User: This site on alkyl hydroperoxide reductase poses a mixed problem. Acidic and basic side chains sit close to small greasy patches and exposed strand backbone, so a binder has to bury oil and satisfy charge within a few residues of each other. I have an 80-residue minibinder as a starting point.
Target sequence: MKRLFTASLLILALPLLMPGAQGAEALEVGASMPKMDVEMKNVDGGMLTLEEIRGEKGTLVIFSCRHCPFVQKWQQRMVEIGNTYRKKDVGVVFINSNDPERFPEDRFESMQEQAEENGYHFPYVMDLTSAVAKAFGARRTPEAFLFNKDDELVYHGAIDDNLNHPDKVKKPFLRDALDALLKGETPPRQKTPSIGCSIKLR
Starting binder: MEFIKSKYPLKKIKSVKETTDEEGNPVYIVRFEDGSIAVFVEKKDKKGKPYYKQIYFYNPKIKLRIFYGSRKEPLLENLQ

The two are predicted to dock like this:
């Protein structure tokens, strides 16, 4: 005589797939620089890759565009950082990943004007397909990614803690990260929230 | 010079001058017909194969001056 046991099946709902597995999450700290072989048109009219931009001490990548009010307010500080740290063996590049068909104000000629007007002494390249921005998981302008000499991400985030008032900056996030990198130290903050315009991905 | 044409497919080369850097690497000073200037250093990879690294660009017409991973300005007297 077989006794039927009614077992209460406690099926815990397994979380459906890890959150953000397909999302365009930003690179995690320690991740390798992606898309280093993608050719991008630089403001000089030539083609350039991240592999060619790399510096001996590391590489700073900032996603930017001309017609973003947040970029305009951080512009002088971003340029001062780029022009300073390129002299310290850090490869520096600004990347425009906005779709120029959707936003003609971010076209190549506008990038050339921006670079000249603001005195860029580093590359400013067009990520025409947005493939580089997508691989970085970049969502904002400005959004900074700092890599060490081994092409590993050590800082991701904002320029500093005060968009509107450069004289009231208390936490110069990106400068602190760069200075720590140059000393062979871990940045005091490796991730900060970015505020800015959404990148108009293609 | 295929590396120059690969980098600047729409520019016409006016002249190429060769010099050396402080480490003895060949340096190519490229002048384009549009008046712009590009400077490249020839390096060797781990297998001894040459590759070319751009270190400088200048377009005097739009006053665009770009440095590519180099701390030092090239010797500008060789740009004449």
């Amino acid at each position: 005589m077989k006794r039927l046991f009614t077992a209460s099946l406690l099926i815990l709902a397994l979380p459906l797939l890890m959150p953000g597995a397909q999302g365009a999450e930003a690179l995690e700290v320690g991740a390798s620089m992606p898309k280093m072989d993608v050719e991008m048109k630089n403001v000089d009219g030539g083609m350039l890759t991240l592999e060619e931009i790399r510096g001996e001490k590391g590489t700073l990548v900032i996603f930017s565009c001309r017609h973003c009010p947040f970029v305009q307010k951080w512009q002088q500080r971003m340029v001062e950082i780029g022009n300073t740290y390129r002299k310290k063996d850090v490869g520096v590049v600004f990347i425009n990943s906005n779709d120029p068909e959707r936003f003609p104000e971010d076209r190549f000629e506008s990038m050339q004007e921006q670079a000249e007007e603001n005195g860029y002494h580093f590359p400013y390249v067009m990520d025409l397909t947005s493939a580089v921005a997508k691989a970085f998981g970049a969502r904002r302008t400005p959004e900074a990614f700092l890599f060490n000499k081994d092409d590993e991400l050590v800082y991701h985030g904002a320029i500093d803690d005060n968009l509107n008032h450069p004289d009231k900056v208390k936490k110069p996030f990106l400068r602190d990260a760069l200075d720590a990198l140059l000393k062979g130290e871990t940045p005091p903050r490796q991730k900060t929230p970015s505020i800015g315009c959404s990148i108009k991905l293609r | 010079m295929e590396f120059i044409k690969s980098k600047y497919p729409l520019k016409k080369i006016k002249s190429v001058k060769e010099t050396t850097d402080e480490e003895g690497n060949p340096v190519y000073i490229v002048r384009f017909e549009d008046g712009s200037i590009a400077v490249f250093v020839e390096k060797k990879d781990k297998k001894g194969k040459p590759y070319y690294k751009q270190i400088y660009f200048y377009n005097p017409k739009i006053k665009l001056r770009i440095f590519y991973g180099s701390r030092k300005e090239p010797l500008l007297e060789n740009l004449q």
What holds the two together at the outset?

Reply: Keep in mind that everything here is computed: the structures are models, the outcomes come from a model's own scoring of the interface, and nothing has been measured. In the starting model, the binder's Lys7 pairs backbone to backbone with the target's Met47, and its side chain reaches Glu52. Tyr8 and Phe57 lie against Asp44. On the binder's last strand, Leu64 meets Val43, Ile66 meets Phe122 and Pro123, and Phe67 meets Arg86 and His121. Just beyond, Tyr68 hydrogen-bonds to Asn42 and Asp44, and Arg71 forms a salt bridge with Asp89.

User: Start with that last strand, then. True or false: Leu64Asp would boost the binder's affinity for the target?

Reply: False; the predicted affinity goes down, and by a large margin. In the parent, Leu64 rests against the target's Val43, a small oily contact. With aspartate there, the model no longer settles on a pose it trusts, so there are no new contacts to read. The likely reason is that a charged side chain is a poor partner for valine. The parent stays as it was.

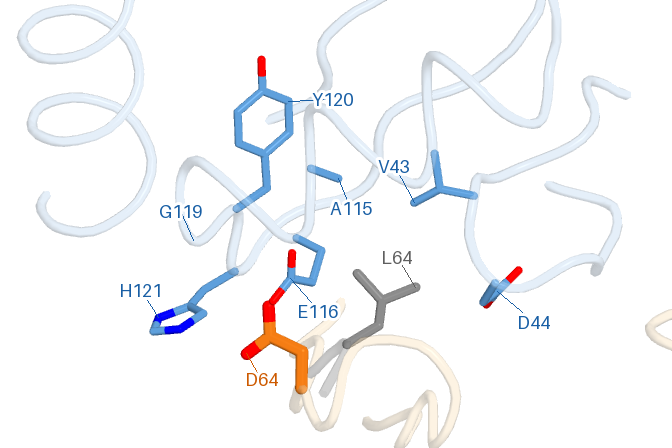
Leu64Asp laid onto the earlier design's pose, with the old side chain in gray, the new one in orange and the target's residues, including Val43, Ala115 and Glu116, in blue. Here and below, any dashes link polar atoms that lie close in one sampled model; the discussion ignores those that don't recur across predictions.

User: What if the position keeps some bulk and loses the charge? Does Leu64Tyr render the binder less effective at binding the target?

Reply: Yes, less effective by prediction, though the drop is smaller than with aspartate. Again the model gives no trustworthy pose, so what happens to the Val43 contact can't be read. Tyrosine is larger than leucine and carries a polar hydroxyl, and either feature may suit this spot badly. Leu64 remains in the parent.

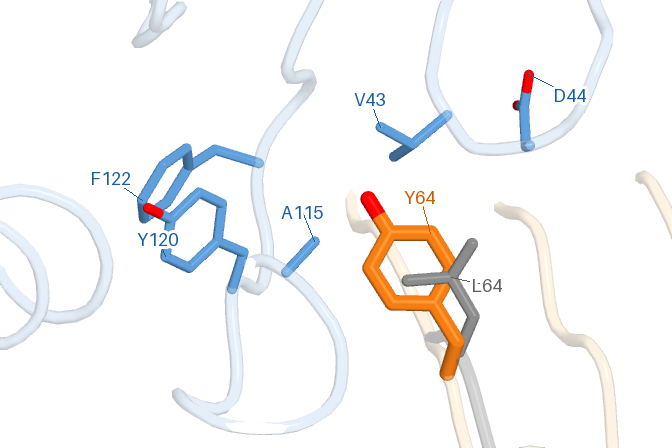
Leu64Tyr, drawn with the target's Val43, Asp44, Ala115, Tyr120 and Phe122.

User: Move to the first helix, next to Lys7. Does Ser6Arg do anything to binding at all?

Reply: Yes, the model expects it to strengthen binding, by a clear but not dramatic step. The contacts don't say why. Ser6 only grazes the target's Met47, and Arg6 makes no lasting contact with the target at all. The replacement adds a positive charge at the edge of the interface, but nothing in the model ties the gain to a particular partner. Arg6 is carried forward into the new parent.

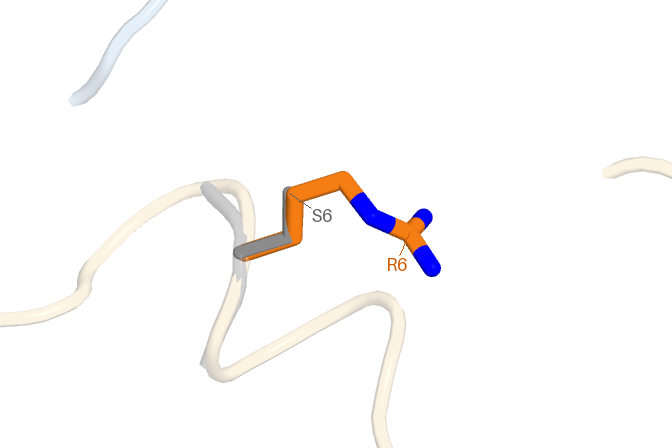
Ser6Arg on the binder's first helix, with no target residue close enough to be drawn.

User: Now a pair around the target's Asp44. Say whether Tyr8Trp together with Phe57Arg hurts or helps the binder's binding to the target.

Reply: It hurts, according to the prediction, by a plain margin. In the parent, Tyr8 hydrogen-bonds to Asp44 and lies across Asp44, Gly45 and Gly46. Trp8 keeps the stacking but not the hydrogen bond. Arg57 still touches Asp44, as Phe57 did, yet no salt bridge appears. Elsewhere, the backbone pairing between Lys7 and Met47 disappears, which may matter more than either side chain. The two replacements came together, so the loss can't be assigned to one of them. The parent is unchanged.

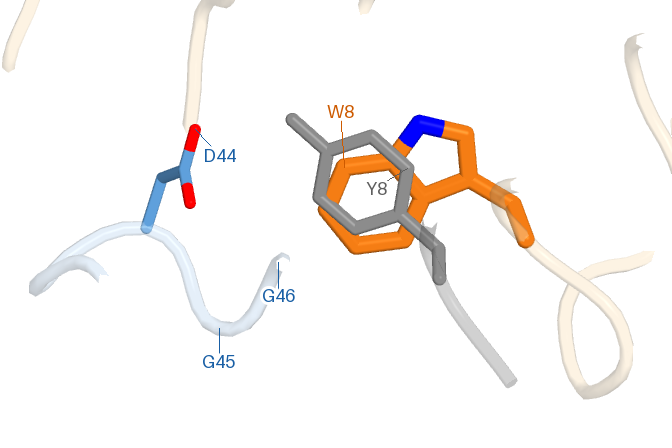
Tyr8Trp beside the target's Asp44, Gly45 and Gly46.

User: Take three at once: Arg6Asp, Tyr8Glu and Phe67Trp. Would this variant be a stronger or a weaker candidate for binding the target?

Reply: Weaker, it seems, and the predicted fall is large. The model finds no pose it can stand behind. In the parent, Tyr8 sits on Asp44, while Phe67 lies against Arg86 and His121 and pairs with His121 through its backbone. Glu8 would bring a negative charge towards the target's negative Asp44, which is a plausible source of trouble. Still, three changes arrived together, and Phe67Trp can't be judged from this result. The parent stands.

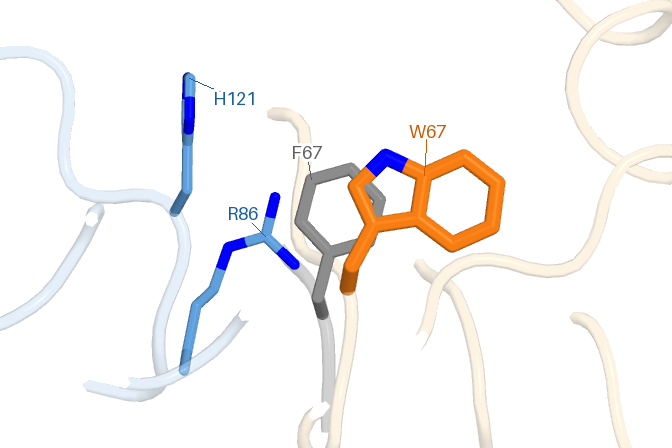
Phe67Trp laid onto the earlier design's pose, near the target's Arg86 and His121.

User: Next, two strand positions with little direct contact. True or false: Lys53Pro with Arg65Gly would boost the binder's affinity for the target?

Reply: False; predicted affinity drops sharply. Lys53 has no steady partner on the target, and Arg65 only brushes Tyr120 and His121, so the lost contacts are too few to explain the size of the fall. The more likely cause lies within the binder: proline and glycine both tend to disfavor strands, and both positions are in strands. The model reaches no reliable pose, and the pair can't be separated. Neither replacement is kept.

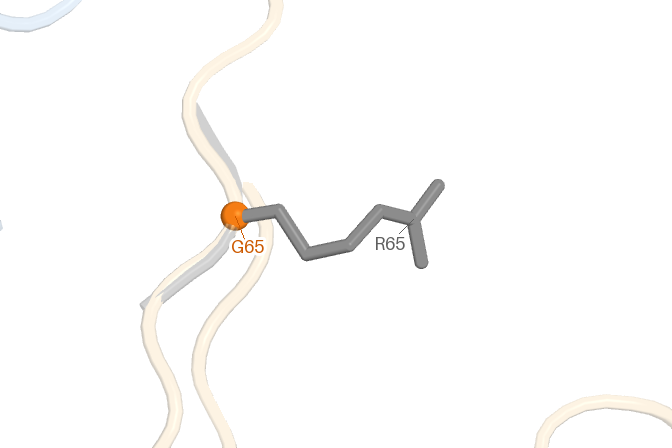
Arg65Gly on the binder's last strand, with no target residue close enough to be drawn.

User: Does the trio Lys63Phe, Arg65Gln and Ser70Leu render the binder less effective at binding the target?

Reply: Yes, less effective in the model's estimate, by a plain margin. Lys63 lightly touches the target's Glu116 in the parent; Phe63 has no steady contact. Gln65 grazes Tyr120 and His121 just as Arg65 did. At position 70, the serine's faint contacts with Arg86 and Asp89 give way to a backbone hydrogen bond to Arg86. Leu64 also loses its contact with Asp44. Swapping lysine for phenylalanine removes a positive charge near Glu116, which may contribute, but the trio doesn't isolate it. The parent carries on without these changes.

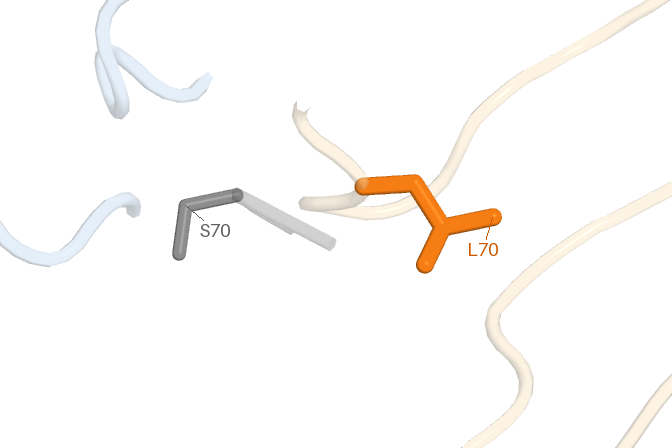
Ser70Leu, with the old binder laid onto the new pose and no target residue close enough to be drawn.

User: Three neighbors in a row now: Ile62Val, Lys63Tyr and Leu64Gly. Do they do anything to binding at all?

Reply: Yes, they are predicted to weaken it severely. In the parent, Ile62 and Lys63 both skim Glu116, while Leu64 lies against Val43 and Asp44. The model gives no dependable pose for the variant. Glycine has no side chain to cover Val43, so Leu64Gly is a reasonable suspect, in keeping with the earlier aspartate and tyrosine results there. The other two replacements can't be cleared, however. All three are dropped.

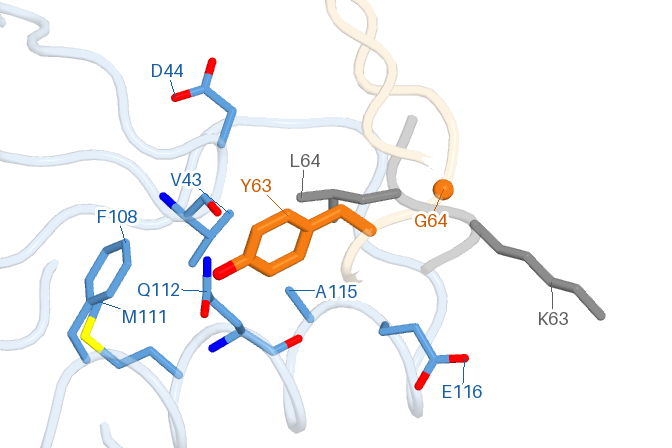
Lys63Tyr and Leu64Gly laid onto the earlier design's pose, near the target's Val43, Asp44, Phe108, Met111, Gln112, Ala115 and Glu116.

User: Back to position 8, this time paired with a subtle change at 62. Say whether Tyr8Phe with Ile62Leu hurts or helps the binder's binding to the target.

Reply: It helps, and the predicted gain is large. Phe8 gives up tyrosine's hydrogen bond to Asp44 but still covers Asp44, Gly45 and Gly46. Leu62 touches Gln112 lightly as well as Glu116. Around them, the binder's Gln54 now hydrogen-bonds to Asp44, and Leu64 shifts from Asp44 onto Gln112 and Glu116. One reading is that Gln54 makes up for the lost hydroxyl. Which replacement deserves the credit is unknown. Both go into the new parent.

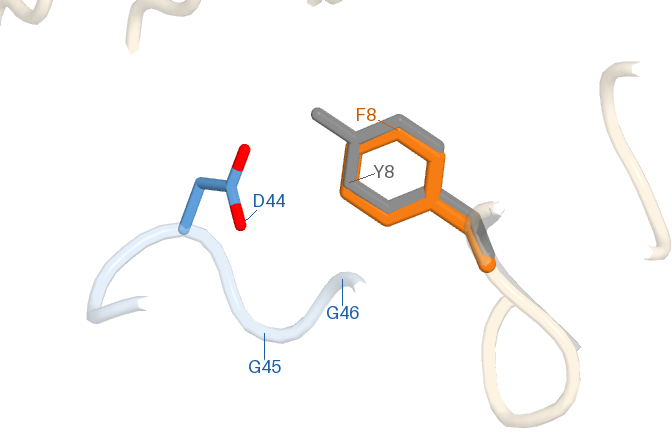
Tyr8Phe against the target's Asp44, Gly45 and Gly46.

User: With that parent, consider the loop near the target's Asp89. Would the Ser70Lys variant be a stronger or a weaker candidate for binding the target?

Reply: Weaker, it seems, with a large predicted loss. Ser70 hydrogen-bonds to Asp89 and touches Lys87. Lys70 instead forms a salt bridge with the target's Glu56, so a new charge pair alone doesn't rescue the design. Other contacts go too: the Lys7 side chain's hydrogen bond to the backbone of Met47, Ile66 against Val43, and the backbone hydrogen bond from Arg71 to Arg86. Those scattered losses probably outweigh the gain. Ser70 stays.

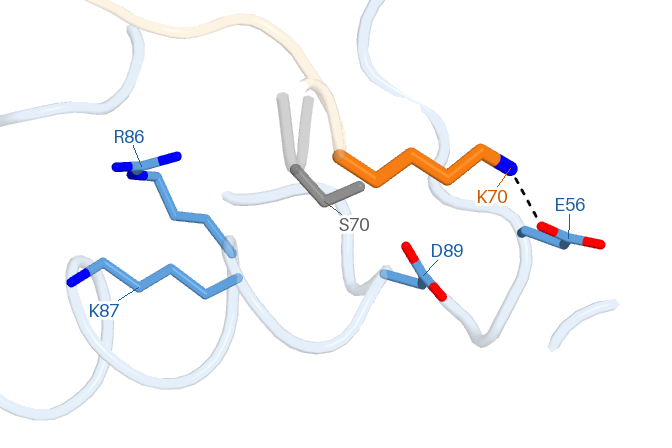
Ser70Lys near the target's Glu56, Arg86, Lys87 and Asp89.

User: True or false: Leu10Glu, Ser70Lys and Pro74Lys together would boost the binder's affinity for the target?

Reply: False; affinity is predicted to fall a long way. This happens although two salt bridges form, Glu10 with the target's Lys41 and Lys70 with Asp89. Leu10 and Pro74 had no steady contact before, and Lys74 has none now. Meanwhile, Lys7 loses its side-chain hydrogen bond to the Met47 backbone, Leu64 leaves Gln112, and Ile66 leaves Val43. Added charge may not repay lost oily contact, but the three changes can't be told apart. The parent is kept.

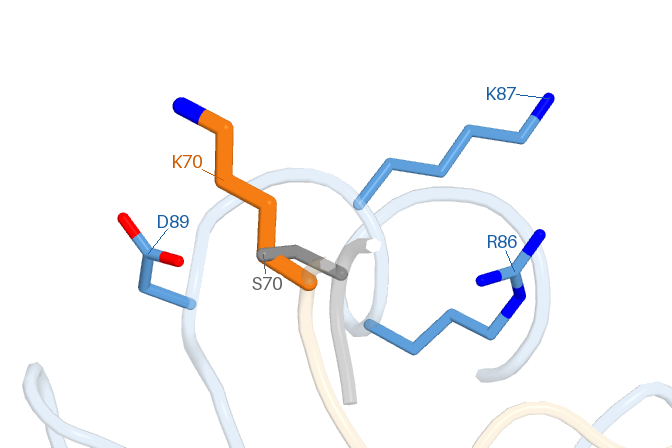
Ser70Lys, from the variant with Leu10Glu and Pro74Lys, near the target's Arg86, Lys87 and Asp89.

User: Does combining Phe57Leu, Lys63Tyr and Tyr68Asn render the binder less effective at binding the target?

Reply: Yes, much less effective, by prediction. Three working contacts are altered at once: Phe57 on Asp44, Lys63 on Glu116, and Tyr68, which hydrogen-bonds to Asn42 and Asp44 while lying against Leu48 and Pro123. The model offers no credible pose afterward. Asparagine is too small to cover what tyrosine covers, which may be part of the problem, but this variant alone can't show it. The parent holds.

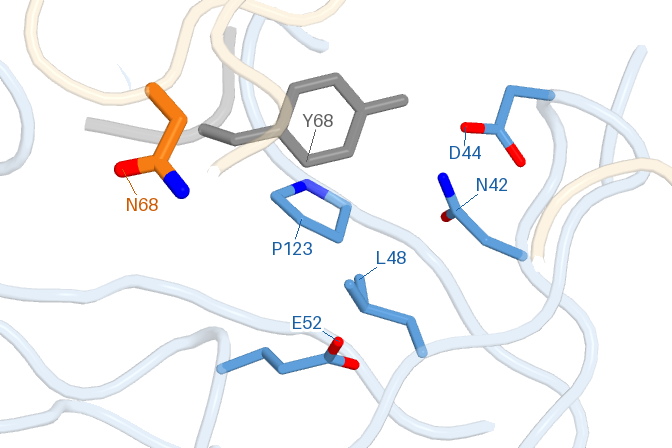
Tyr68Asn laid onto the earlier design's pose, near the target's Asn42, Asp44, Leu48, Glu52 and Pro123.

User: Here is a very conservative one, away from the target. Does Ile37Val do anything to binding at all?

Reply: Yes, the model has it weakening binding by a plain margin. Neither Ile37 nor Val37 has a steady contact with the target, and no other contact is seen to change, so the interface offers no explanation. Valine is slightly smaller than isoleucine, and a small change in the binder's own packing is possible, but that is a guess. Ile37 remains.

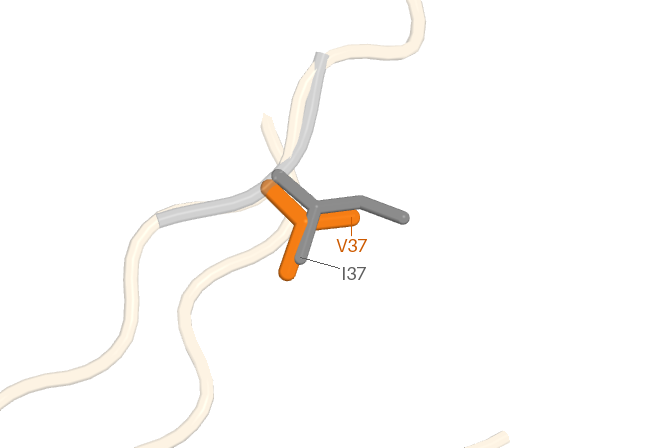
Ile37Val on the binder's third strand, with no target residue close enough to be drawn.

User: Now Tyr68 by itself. Say whether Tyr68Ala hurts or helps the binder's binding to the target.

Reply: It hurts, with a large predicted drop, and here only one residue has changed. Tyr68 contributes hydrogen bonds to Asn42 and Asp44 and cover for Leu48 and Pro123. Ala68 merely grazes Pro123. Arg71 picks up a contact with Lys87, but Lys7 loses its side-chain hydrogen bond to Met47's backbone, Leu64 leaves Gln112 and Ile66 leaves Val43. The simplest inference is that alanine lacks both the ring and the hydroxyl that this spot uses. Tyr68 stays in the parent.

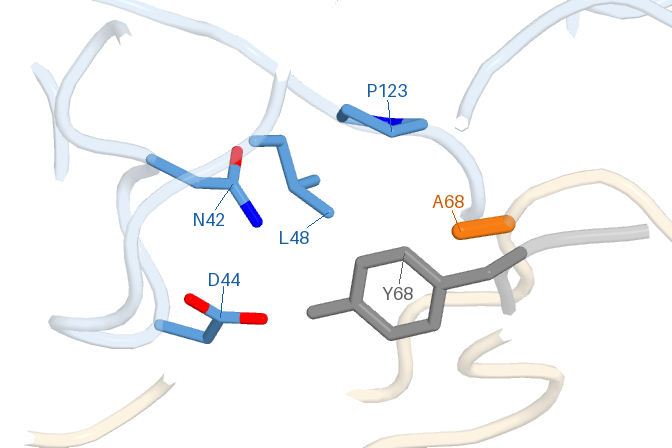
Tyr68Ala near the target's Asn42, Asp44, Leu48 and Pro123.

User: Another trio: Asn59Asp, Arg65Gln and Ser70Lys. Would this variant be a stronger or a weaker candidate for binding the target?

Reply: Stronger, it seems, by a clear predicted margin. Lys70 now forms a salt bridge with Asp89, replacing serine's hydrogen bond there. Asp59 has no steady contact, as with Asn59, and Gln65 still only skims Tyr120 and His121. Pro9 gains contact with Met47, Ile66 moves onto His121, and Phe67's backbone hydrogen-bonds to Arg86. Some contacts are lost, including Ile66 on Val43 and Leu64 on Gln112. Opposite charges at 70 and 89 probably help, yet Ser70Lys on its own fared badly, so the company it keeps seems to matter. All three replacements enter the new parent.

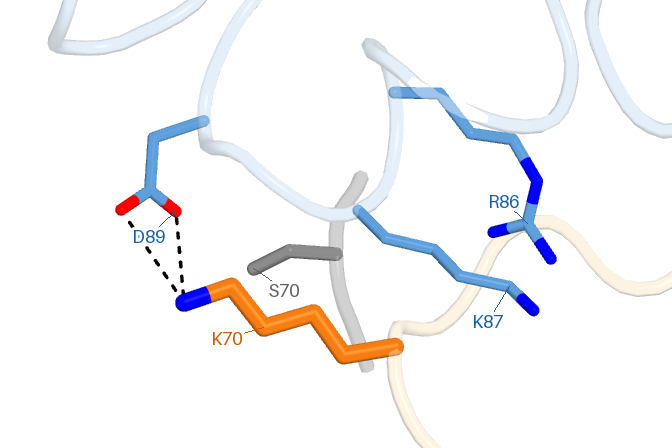
Ser70Lys, from the variant with Asn59Asp and Arg65Gln, near the target's Arg86, Lys87 and Asp89.

User: Working from that parent, true or false: Phe8Leu, Leu10Met and Lys70Leu would boost the binder's affinity for the target?

Reply: False; the predicted affinity goes down steeply. Leu8 keeps Asp44 but loses Gly45 and Gly46, which fits its lack of a broad aromatic ring. Leu70 can't form the salt bridge to Asp89, though its backbone does hydrogen-bond to Arg86. Met10, like Leu10, has no steady partner. Ile66 gains Phe122 and Pro123 but leaves His121, and Pro9 leaves Met47. The blame can't be divided among the three. The parent is retained.

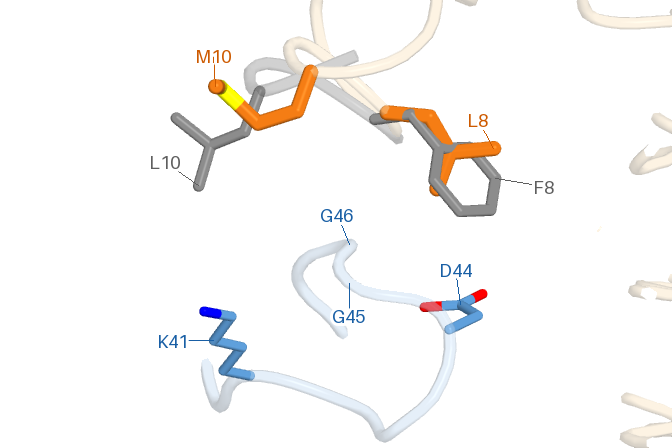
Phe8Leu and Leu10Met near the target's Lys41, Asp44, Gly45 and Gly46.

User: And Ile66Ser: does it render the binder less effective at binding the target?

Reply: Yes, far less effective in the prediction, and this is again a single replacement. Ile66 rests on His121. Ser66 swaps that for a side-chain hydrogen bond to the backbone of Tyr120, and Lys70 gains contact with Asp89, but Tyr68's backbone hydrogen bond to Arg86 is lost. A small polar side chain probably gives up more buried oily surface than one hydrogen bond returns. Ile66 stays.

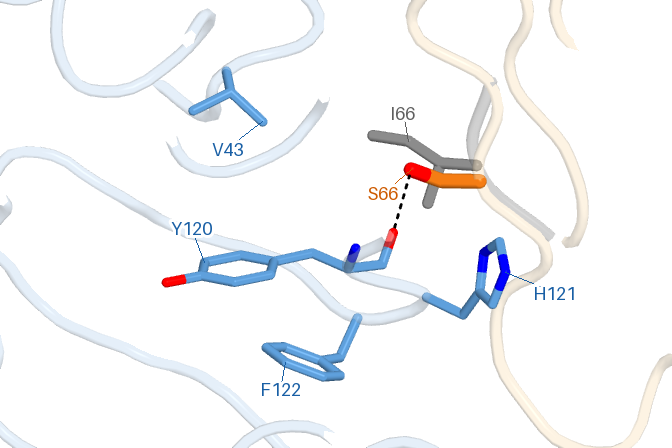
Ile66Ser near the target's Val43, Tyr120, His121 and Phe122.

User: Which design is the overall best, then?

Reply: It is the parent that Ile66Ser was tried on. Relative to the start, it carries Ser6Arg, Tyr8Phe, Asn59Asp, Ile62Leu, Arg65Gln and Ser70Lys, and its predicted binding is far better than the starting design's.
Final binder: MEFIKRKFPLKKIKSVKETTDEEGNPVYIVRFEDGSIAVFVEKKDKKGKPYYKQIYFYDPKLKLQIFYGKRKEPLLENLQ

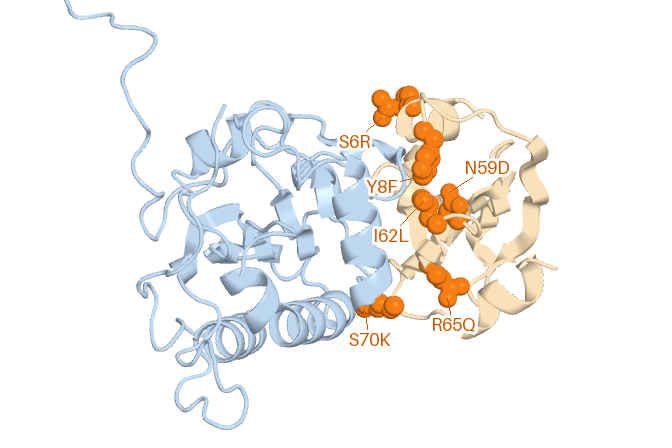
The whole final complex, with the target in pale blue, the binder in pale orange and the side chains that differ from the start as orange spheres.

User: So what does this target want from a binder?

Reply: The predictions favor an oily, well-fitted last strand. Position 64 wants leucine, beside the target's Val43, Ala115 and Glu116: aspartate and tyrosine each fail there alone, and glycine fails in company. Position 66 wants a greasy side chain such as isoleucine; serine is costly. Position 68 wants tyrosine, which combines ring and hydroxyl near Asn42, Asp44 and Pro123, and alanine loses both.

Around Asp44, position 8 seems to want a flat aromatic ring. Phenylalanine appears in the best design, while tryptophan, glutamate and leucine appear only in weaker variants, always alongside other changes. Phe57 and Phe67 are also worth keeping, on similarly mixed evidence. Lys7, never replaced here, supplies backbone pairing with Met47.

Charge helps when it is matched and the rest of the interface holds. Lys70 opposite Asp89 belongs to the best design, but the same lysine fails without Asn59Asp and Arg65Gln, so treat it as dependent on context. Lys63 suits Glu116, and its aromatic replacements appear only in losing combinations.

Avoid polar or undersized side chains at 64, 66 and 68, and be wary of proline or glycine in the strands. Finally, don't assume that positions away from the target are free: Ser6Arg is predicted to help and Ile37Val to hurt, and the contacts explain neither.